Side-chain substitutions in a nanobody against a Bacteroidota arginine--tRNA ligase

The starting design was a 124-residue nanobody, modelled with its CDR3 lying across a helical surface of the target, arginine--tRNA ligase from Bacteroidota, and alongside the target's C-terminal strand.

Target sequence, possibly a single domain of the enzyme: MAAKEKSLIKLLYDYPTTVELAAQNLSPAMIANYVYDLAKEFNQFYQEITILKEEDSGKRTFRLALSEFTGNTIKSAMALLGIEVPERM

Starting design: QVQLQESGGGLVQAGGSLRLSCTVSGRTSDIIAMGWFRQAAGKGREFVAAMFWDGGSTYHTDSVKGRFTISKDSAKNTMYLQMNSLKPEDTAVYYCAHIFFLNLSTGELIVDNWGQGTQVTVSS

Predicted complex (target, then binder):
């Protein structure tokens, strides 16, 4: 598993705990910082890892699912901050 | 946060060219991706082009491929949209955007900051 892939997965894994801690501390800043870090990590992952050109169908499917899950996690975090809906290409 | 300012819009005849500029200020070390959107009168805002700020990968909607080119000058923190072979259908308000999340595999993106827009009018 690529290093950027592992880093992204770790950050996604931390989301429920981050939300729980932010609620306990009454700190929306924790959510804002998390979503910023997640977006930066995704950007590095996405530019370094070739999803649509990967010929191994198992790796391609997993990386596509990881990308979709990242987008969903970001949307969830932004909704907790009251921030509006994404655009489509 | 970043601040975005567009310039370069105007009136041009069909077949002509324009170059739009978007100057980025504020926390410019935090730029993830940038893009251009447009909104024609009575229509929804639609995606035109995007680029990752690091790495420089670029993407254009099908209706502008070969005619429009997104680019940047990192030293000036400025993004451009070179628009060639303009058609009346390209008439719209063009918006510069900071794209917080860009997934080219699914077509999903999240914009967290918009410019105020610049009018492009293409006459026949």
């Amino acid at each position: 598993m690529a290093a950027k892939e592992k880093s992204l997965i770790k950050l996604l894994y931390d989301y429920p705990t981050t939300v729980e801690l932010a609620a306990q501390n009454l700190s929306p800043a924790m959510i804002a910082n998390y979503v910023y870090d997640l977006a930066k990590e995704f950007n590095q992952f996405y530019q370094e890892i070739t999803i649509l050109k990967e010929e191994d169908s198992g790796k391609r499917t997993f990386r596509l699912a990881l990308s979709e899950f990242t987008g969903n996690t970001i949307k969830s975090a932004m909704a907790l901050l009251g921030i509006e809906v994404p655009e489509r290409m | 946060q970043v601040q975005l300012q567009e310039s370069g819009g105007g009136l041009v005849q069909a077949g002509g060219s324009l170059r739009l500029s978007c100057t980025v200020s504020g926390r410019t070390s935090d730029i993830i991706a940038m893009g251009w959107f447009r909104q024609a009168a009575g229509k929804g805002r639609e995606f035109v082009a995007a680029m990752f700020w690091d790495g420089g990968s670029t993407y254009h909607t099908d209706s502008v491929k070969g005619r429009f080119t997104i680019s940047k000058d990192s030293a000036k923190n400025t993004m451009y949209l070179q628009m060639n072979s303009l058609k009346p259908e390209d008439t719209a308000v063009y918006y510069c955007a900071h794209i917080f999340f860009l997934n080219l595999s699914t077509g999903e993106l999240i914009v967290d900051n918009w410019g105020q827009g610049t009018q492009v009018t293409v006459s026949s």

Residues are numbered sequentially along each chain, without an antibody scheme, and belong to the binder unless labelled as the target's. F100 and F101 covered a largely hydrophobic patch that included target V35, Y36, F42 and I74, while G107 and L109 formed main-chain hydrogen bonds with target M89 and E87, respectively. CDR1 lay against target Y36, A39 and N43, and CDR2 against target N43, Y46 and Q47. All structures and binding outcomes here were predicted by computer rather than measured. Each mutant was made from, and compared with, the best design so far, termed the parent.

The first mutant, L104->I, altered a CDR3 leucine that rested on target Y46 and M89. Introduced into the binder, it left predicted affinity about the same, and the parent was kept. Isoleucine preserved both contacts and added a backbone hydrogen bond to target Y46, suggesting that either branching pattern fitted.

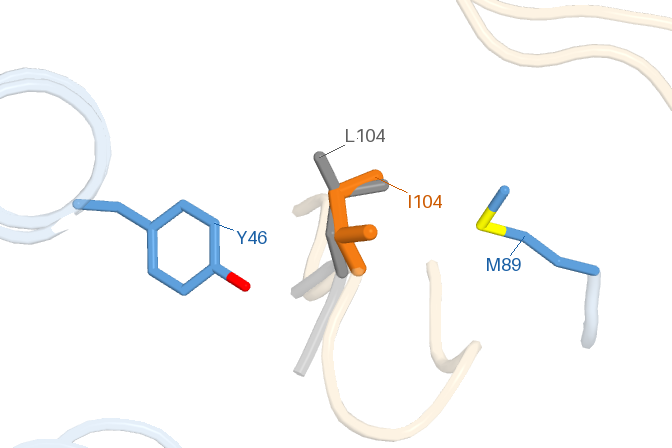
L104->I beside target Y46 and M89, with the old side chain gray, the new one orange and target residues blue. These views use one predicted model apiece and draw its polar contacts as dashes; only those that persist from model to model count as bonds in the text.

N103->D placed a charge on a CDR3 residue that touched target F42. The mutant showed reduced predicted binding and was discarded. It could not be placed reliably on the target, so repulsion from nearby target E68 is only a possible cause.

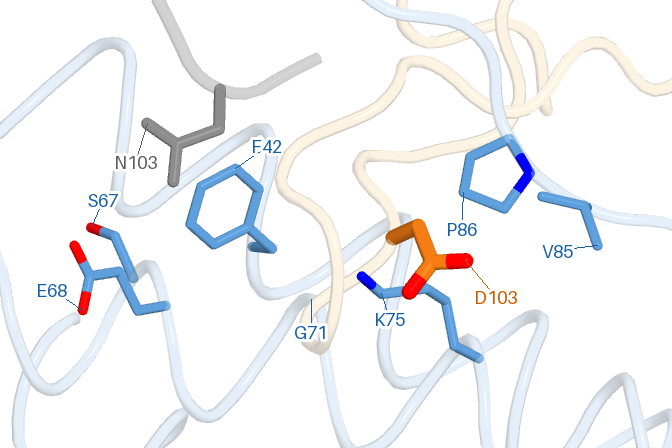
N103->D laid onto the parent's pose, with target F42, S67, E68, G71, K75, V85 and P86.

L104->M exchanged the leucine on target Y46 and M89 for an unbranched side chain. The computed verdict was an improved binder, which became the parent. Methionine lost target M89 but stayed on target Y46, with the backbone hydrogen bond that isoleucine had also made. Elsewhere, N103 bonded to target S67, I32 reached target K40 and V111 met target E87, so the flexible chain may have let the binder settle more closely.

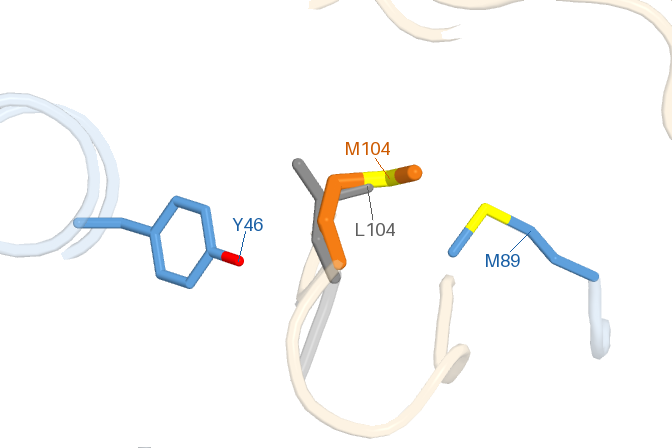
L104->M with target Y46 and M89.

I110->L moved the branch of a CDR3 side chain lying against target I74 and M78. This mutant was predicted to engage the target less strongly than the parent did, and was dropped. Leucine traded target M78 for target P86, while N103 lost its bond to target S67 and T106 left target E68. In this parent, the new shape apparently disturbed the loop.

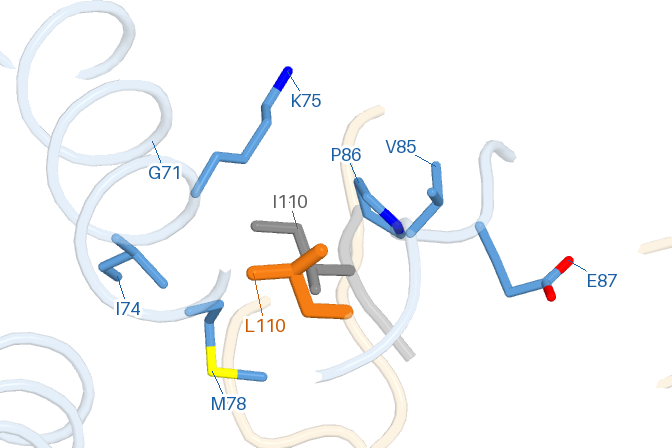
I110->L with target G71, I74, K75, M78, V85, P86 and E87.

F100->L removed a CDR3 ring seated among target V35, Y36, A39, I74 and M78. The substitution improved predicted affinity and was carried forward with M104. Leucine retained all these partners except target I74. D30 gained target K40, although N103 lost target F42 and S67, and I110 lost target M78. A smaller aliphatic group may have suited the patch better, but the contacts alone did not explain the gain.

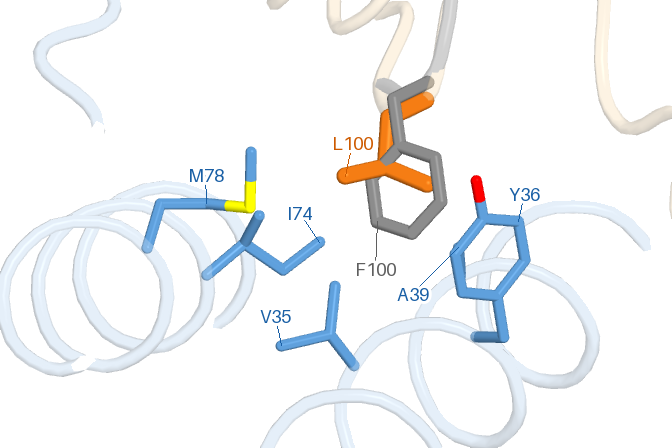
F100->L with target V35, Y36, A39, I74 and M78.

L102->V shortened a CDR3 residue that only grazed target F42 and Y46. The mutant showed greatly reduced predicted binding and was rejected. No dependable pose emerged. Since leucine had made so little contact, valine's branching next to the backbone may have acted by distorting the loop.

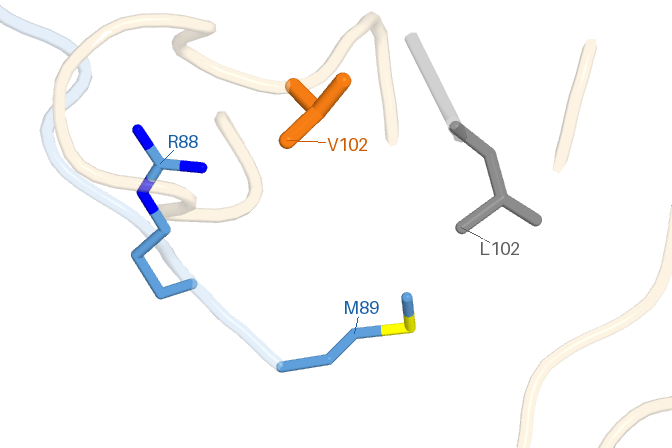
L102->V laid onto the parent's pose, with target R88 and M89.

F101->I replaced the CDR3 ring lying on target F42, T70, G71 and I74. The computed verdict was a severely impaired binder, and the parent stood. Isoleucine kept target F42 and I74 and gained target A39, but no longer reached target T70 or G71, and D54 lost its backbone bond to target Q47. A helical glycine leaves a shallow hollow, which the broad ring probably filled better.

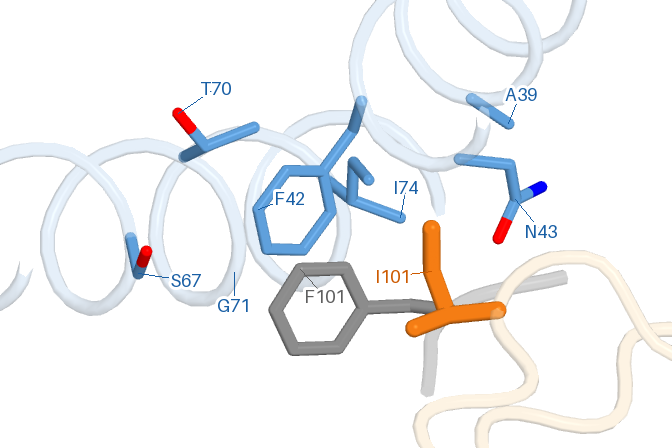
F101->I with target A39, F42, N43, S67, T70, G71 and I74.

L100->D put a carboxylate where leucine contacted target V35, Y36, A39 and M78. The mutant was predicted to engage the target far less strongly than the parent did, and was discarded. Its placement was uncertain, but the cost of burying a charge among nonpolar groups is a likely explanation.

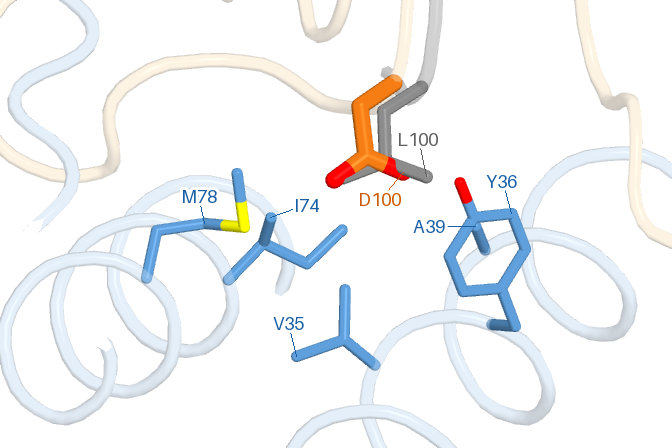
L100->D laid onto the parent's pose, with target V35, Y36, A39, I74 and M78.

G55->R added a long, positive side chain to a CDR2 position that scarcely reached target Q47. Predicted affinity was severely compromised, and glycine was retained. The binder shifted, leaving arginine brushing target F69 and F52 detached from target N43, Y46 and Q47. The loss of that aromatic packing may have contributed.

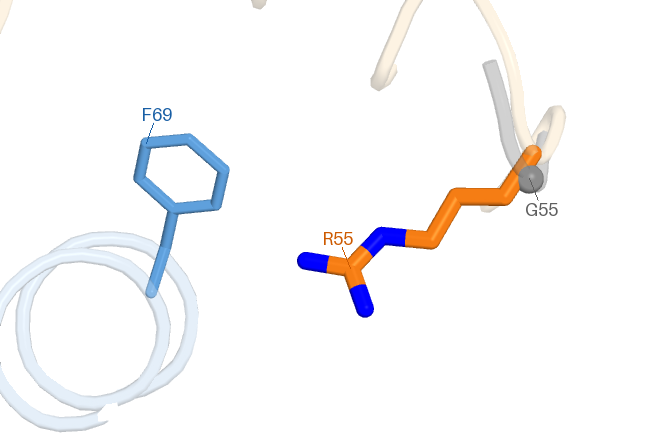
G55->R with target F69, the parent laid onto the new pose.

M104->L + S105->L changed CDR3 neighbours that both bonded to target Y46 through their backbones, with methionine also packing there and serine also bonding through its hydroxyl. The mutant showed essentially unchanged predicted binding and was not adopted. The backbone bonds survived, L104 regained target M89, and L105 lay against target Y46 and L64. New packing may have offset the loss of methionine and the hydroxyl, though the effects were not separated.

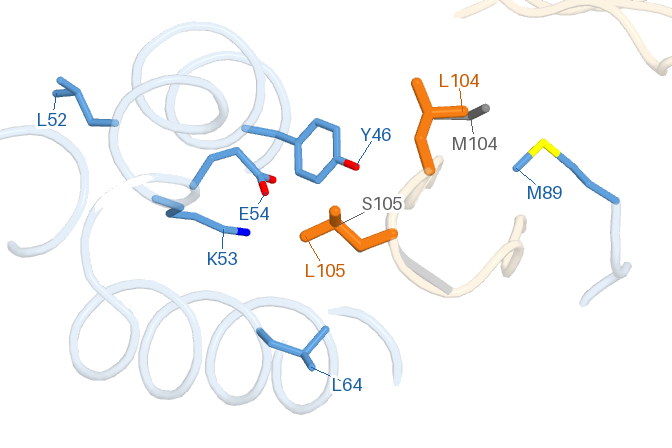
M104->L + S105->L with target Y46, L52, K53, E54, L64 and M89.

D112->S removed a CDR3 carboxylate that hydrogen-bonded to target Y36. The computed verdict was an equivalent binder, so the parent remained. Serine made no persistent contact with the target, implying that the bond had contributed little.

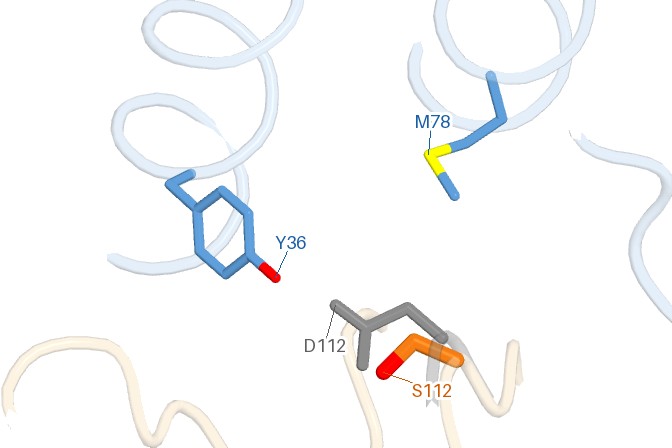
D112->S with target Y36 and M78.

G55->D introduced an acid at the CDR2 glycine bordering target Q47. The mutant was predicted to engage the target about as strongly as the parent, which was kept. Aspartate likewise only skimmed target Q47. D54 switched its hydrogen bonding from target Q47 to N43, and L109 gained a main-chain bond to target E87, perhaps balancing the departure of F52 from target N43 and Q47.

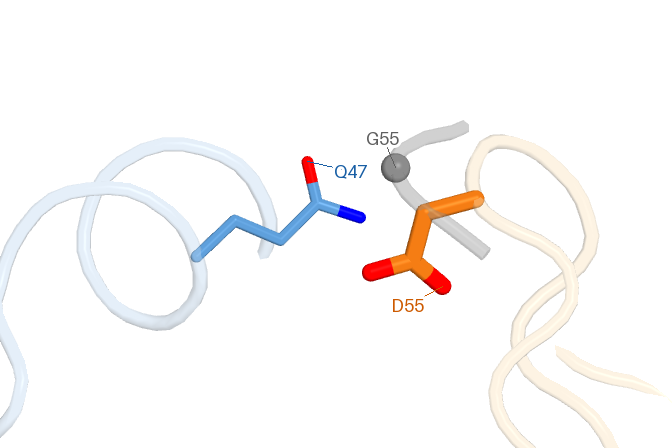
G55->D with target Q47.

S57->N enlarged another CDR2 residue in marginal contact with target Q47. Predicted affinity was conserved, and the substitution was not carried forward. Asparagine remained peripheral, which probably explains the tolerance, although S105 lost its side-chain bond to target Y46.

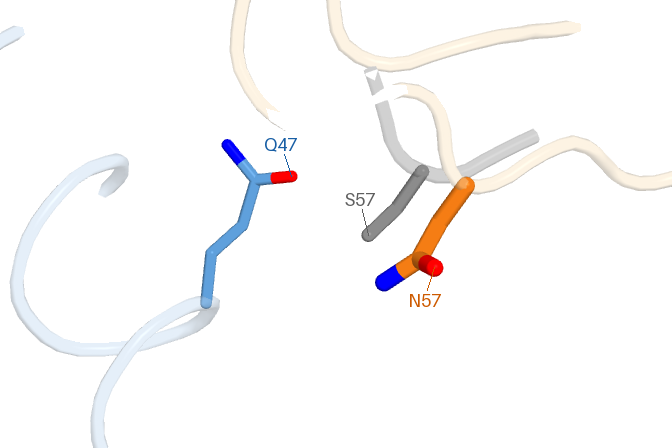
S57->N with target Q47.

D30->H + L102->E altered a CDR1 aspartate that touched target Y36 and formed a salt bridge with target K40, together with the leucine grazing target F42 and Y46. The mutant showed sharply reduced predicted binding and was rejected. Histidine kept only target Y36. Glutamate hydrogen-bonded to target Y46, while M104 and S105 lost their bonds to it. The broken salt bridge, the rearranged loop or both could have been responsible.

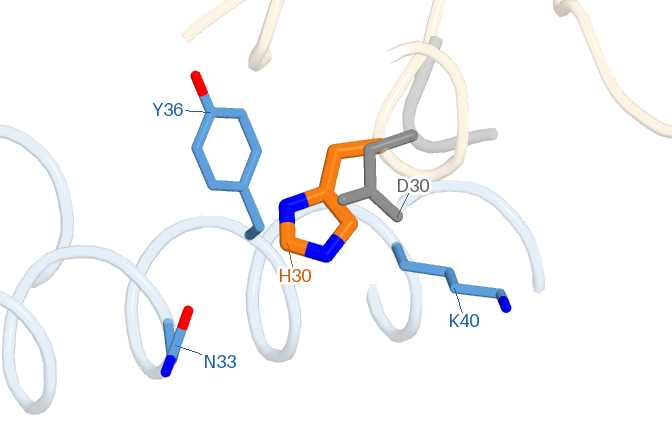
The D30->H substitution with target N33, Y36 and K40.

L102->M + I110->L changed that same lightly engaged leucine and the isoleucine that now touched target I74, K75 and V85. The computed verdict was an improved binder, and both substitutions entered the parent. M102 reached target M89, and L110 added target G71 and P86. T106 and L109 gained backbone bonds to target R88 and E87, respectively, and framework F37 met target E87, while S105 released target Y46. A closer hold on the target's C-terminal strand probably helped. Because I110->L alone had been unfavourable in an earlier parent, its effect may depend on its neighbours, and neither substitution could be credited separately.

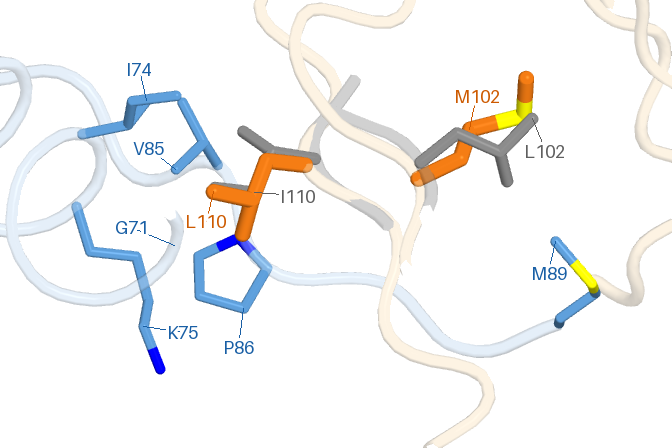
L102->M + I110->L with target G71, I74, K75, V85, P86 and M89.

S105->N replaced a serine by now only loosely touching target Y46, L52 and L64. The mutant was predicted to engage the target about as strongly as the parent, and serine stayed. Asparagine rested on target L64, a contact that apparently added little.

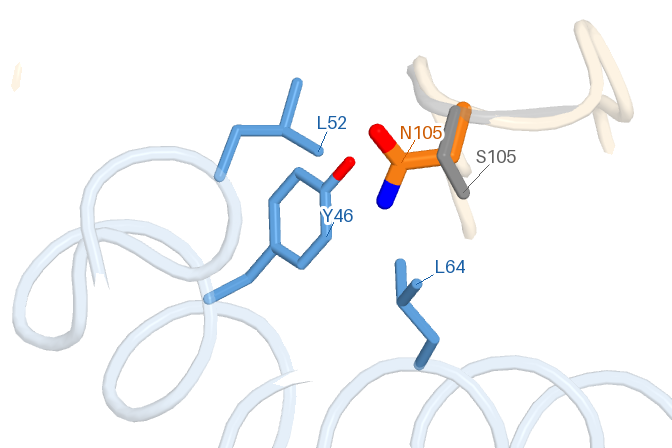
S105->N with target Y46, L52 and L64.

L110->V trimmed the side chain nestled among target G71, I74, K75, V85 and P86. Introduced into the binder, it severely compromised predicted affinity and was discarded. There was no trustworthy pose to inspect, but valine may have been too short to span the target's helix and strand.

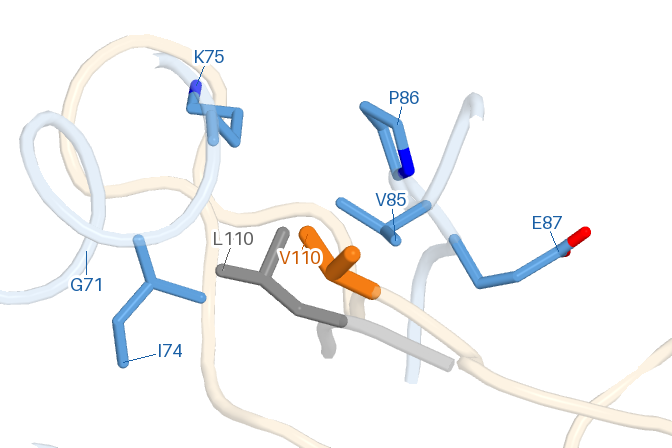
L110->V laid onto the parent's pose, with target G71, I74, K75, V85, P86 and E87.

V111->F enlarged a CDR3 residue that paired its backbone with target V85 and leaned on target E87. The mutant showed much weaker predicted binding and was not kept. Phenylalanine lost both interactions and merely brushed target M78. Although S105 regained its bonds to target Y46, F37, L100 and M102 lost target E87, I74 and M89, respectively. The ring's bulk probably disrupted the strand pairing.

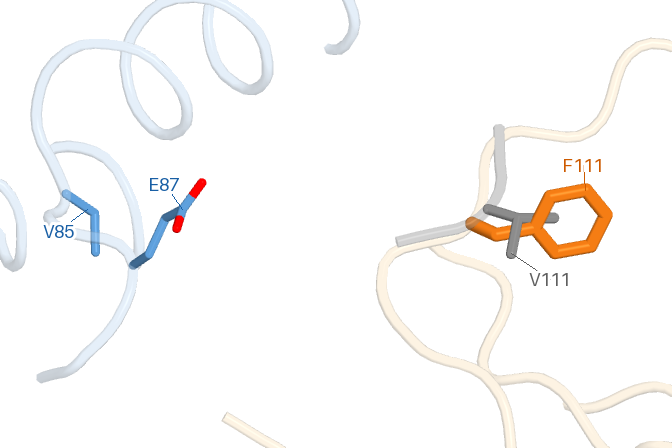
V111->F with target V85 and E87.

G55->R was made again, now in the parent carrying M102 and L110, where glycine still barely reached target Q47. The computed verdict was an impaired binder, and the parent was retained. Arginine hydrogen-bonded to target N43 and Q47, but F52 left target N43 and Y46, and R27 lost its bond to target N33. The new bonds seemingly did not repay these losses. Both arginine mutants separated F52 from target Y46, whereas the tolerated aspartate did not.

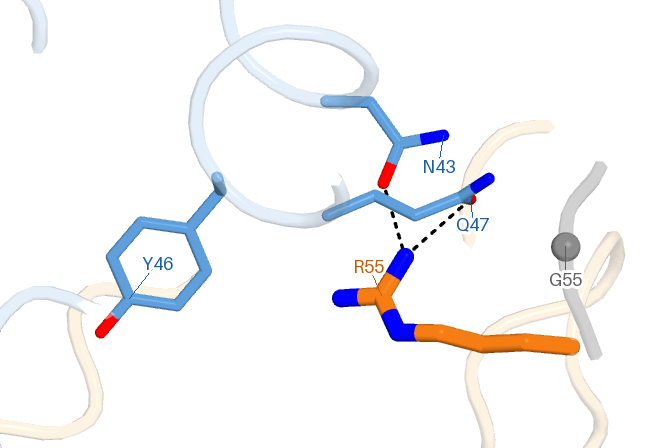
G55->R with target N43, Y46 and Q47.

The best design overall carried F100->L + L102->M + L104->M + I110->L. It was predicted to bind far better than the starting design, with a confidently modelled interface.

Final design: QVQLQESGGGLVQAGGSLRLSCTVSGRTSDIIAMGWFRQAAGKGREFVAAMFWDGGSTYHTDSVKGRFTISKDSAKNTMYLQMNSLKPEDTAVYYCAHILFMNMSTGELLVDNWGQGTQVTVSS

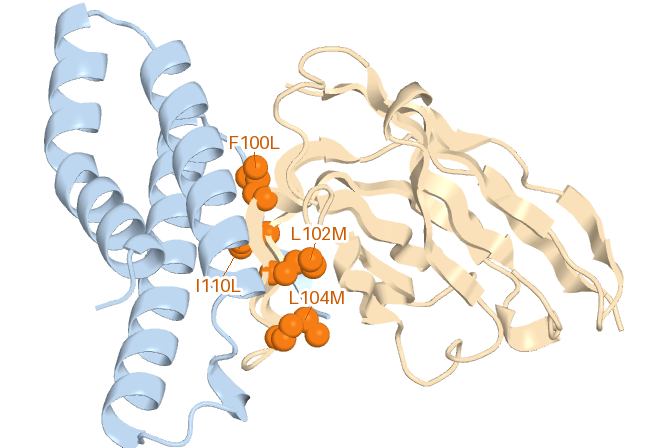
The whole final complex, with the target pale blue, the binder pale orange and side chains that differ from the start as orange spheres.

Taken together, the predictions favoured a binder whose CDR3 laid well-fitted hydrophobic side chains on the target's helices and paired its backbone, through G107, L109 and V111, with target M89, E87 and V85. They preferred leucine at binder position 100 against target V35, Y36 and M78, an aromatic ring at 101 over target F42 and G71, and methionine at 104 on target Y46. Methionine at 102 and leucine at 110 were favoured as a pair, beside a compact valine at 111. Around this core, F52 on target Y46 appeared worth preserving, as did, less certainly, the salt bridge from D30 to target K40. Binder positions 57, 105 and 112 tolerated the changes tried. The predictions argued against aspartate at 100 or 103, isoleucine at 101, valine at 102 or 110, a bulky ring at 111 and arginine at 55, even where that arginine made new hydrogen bonds.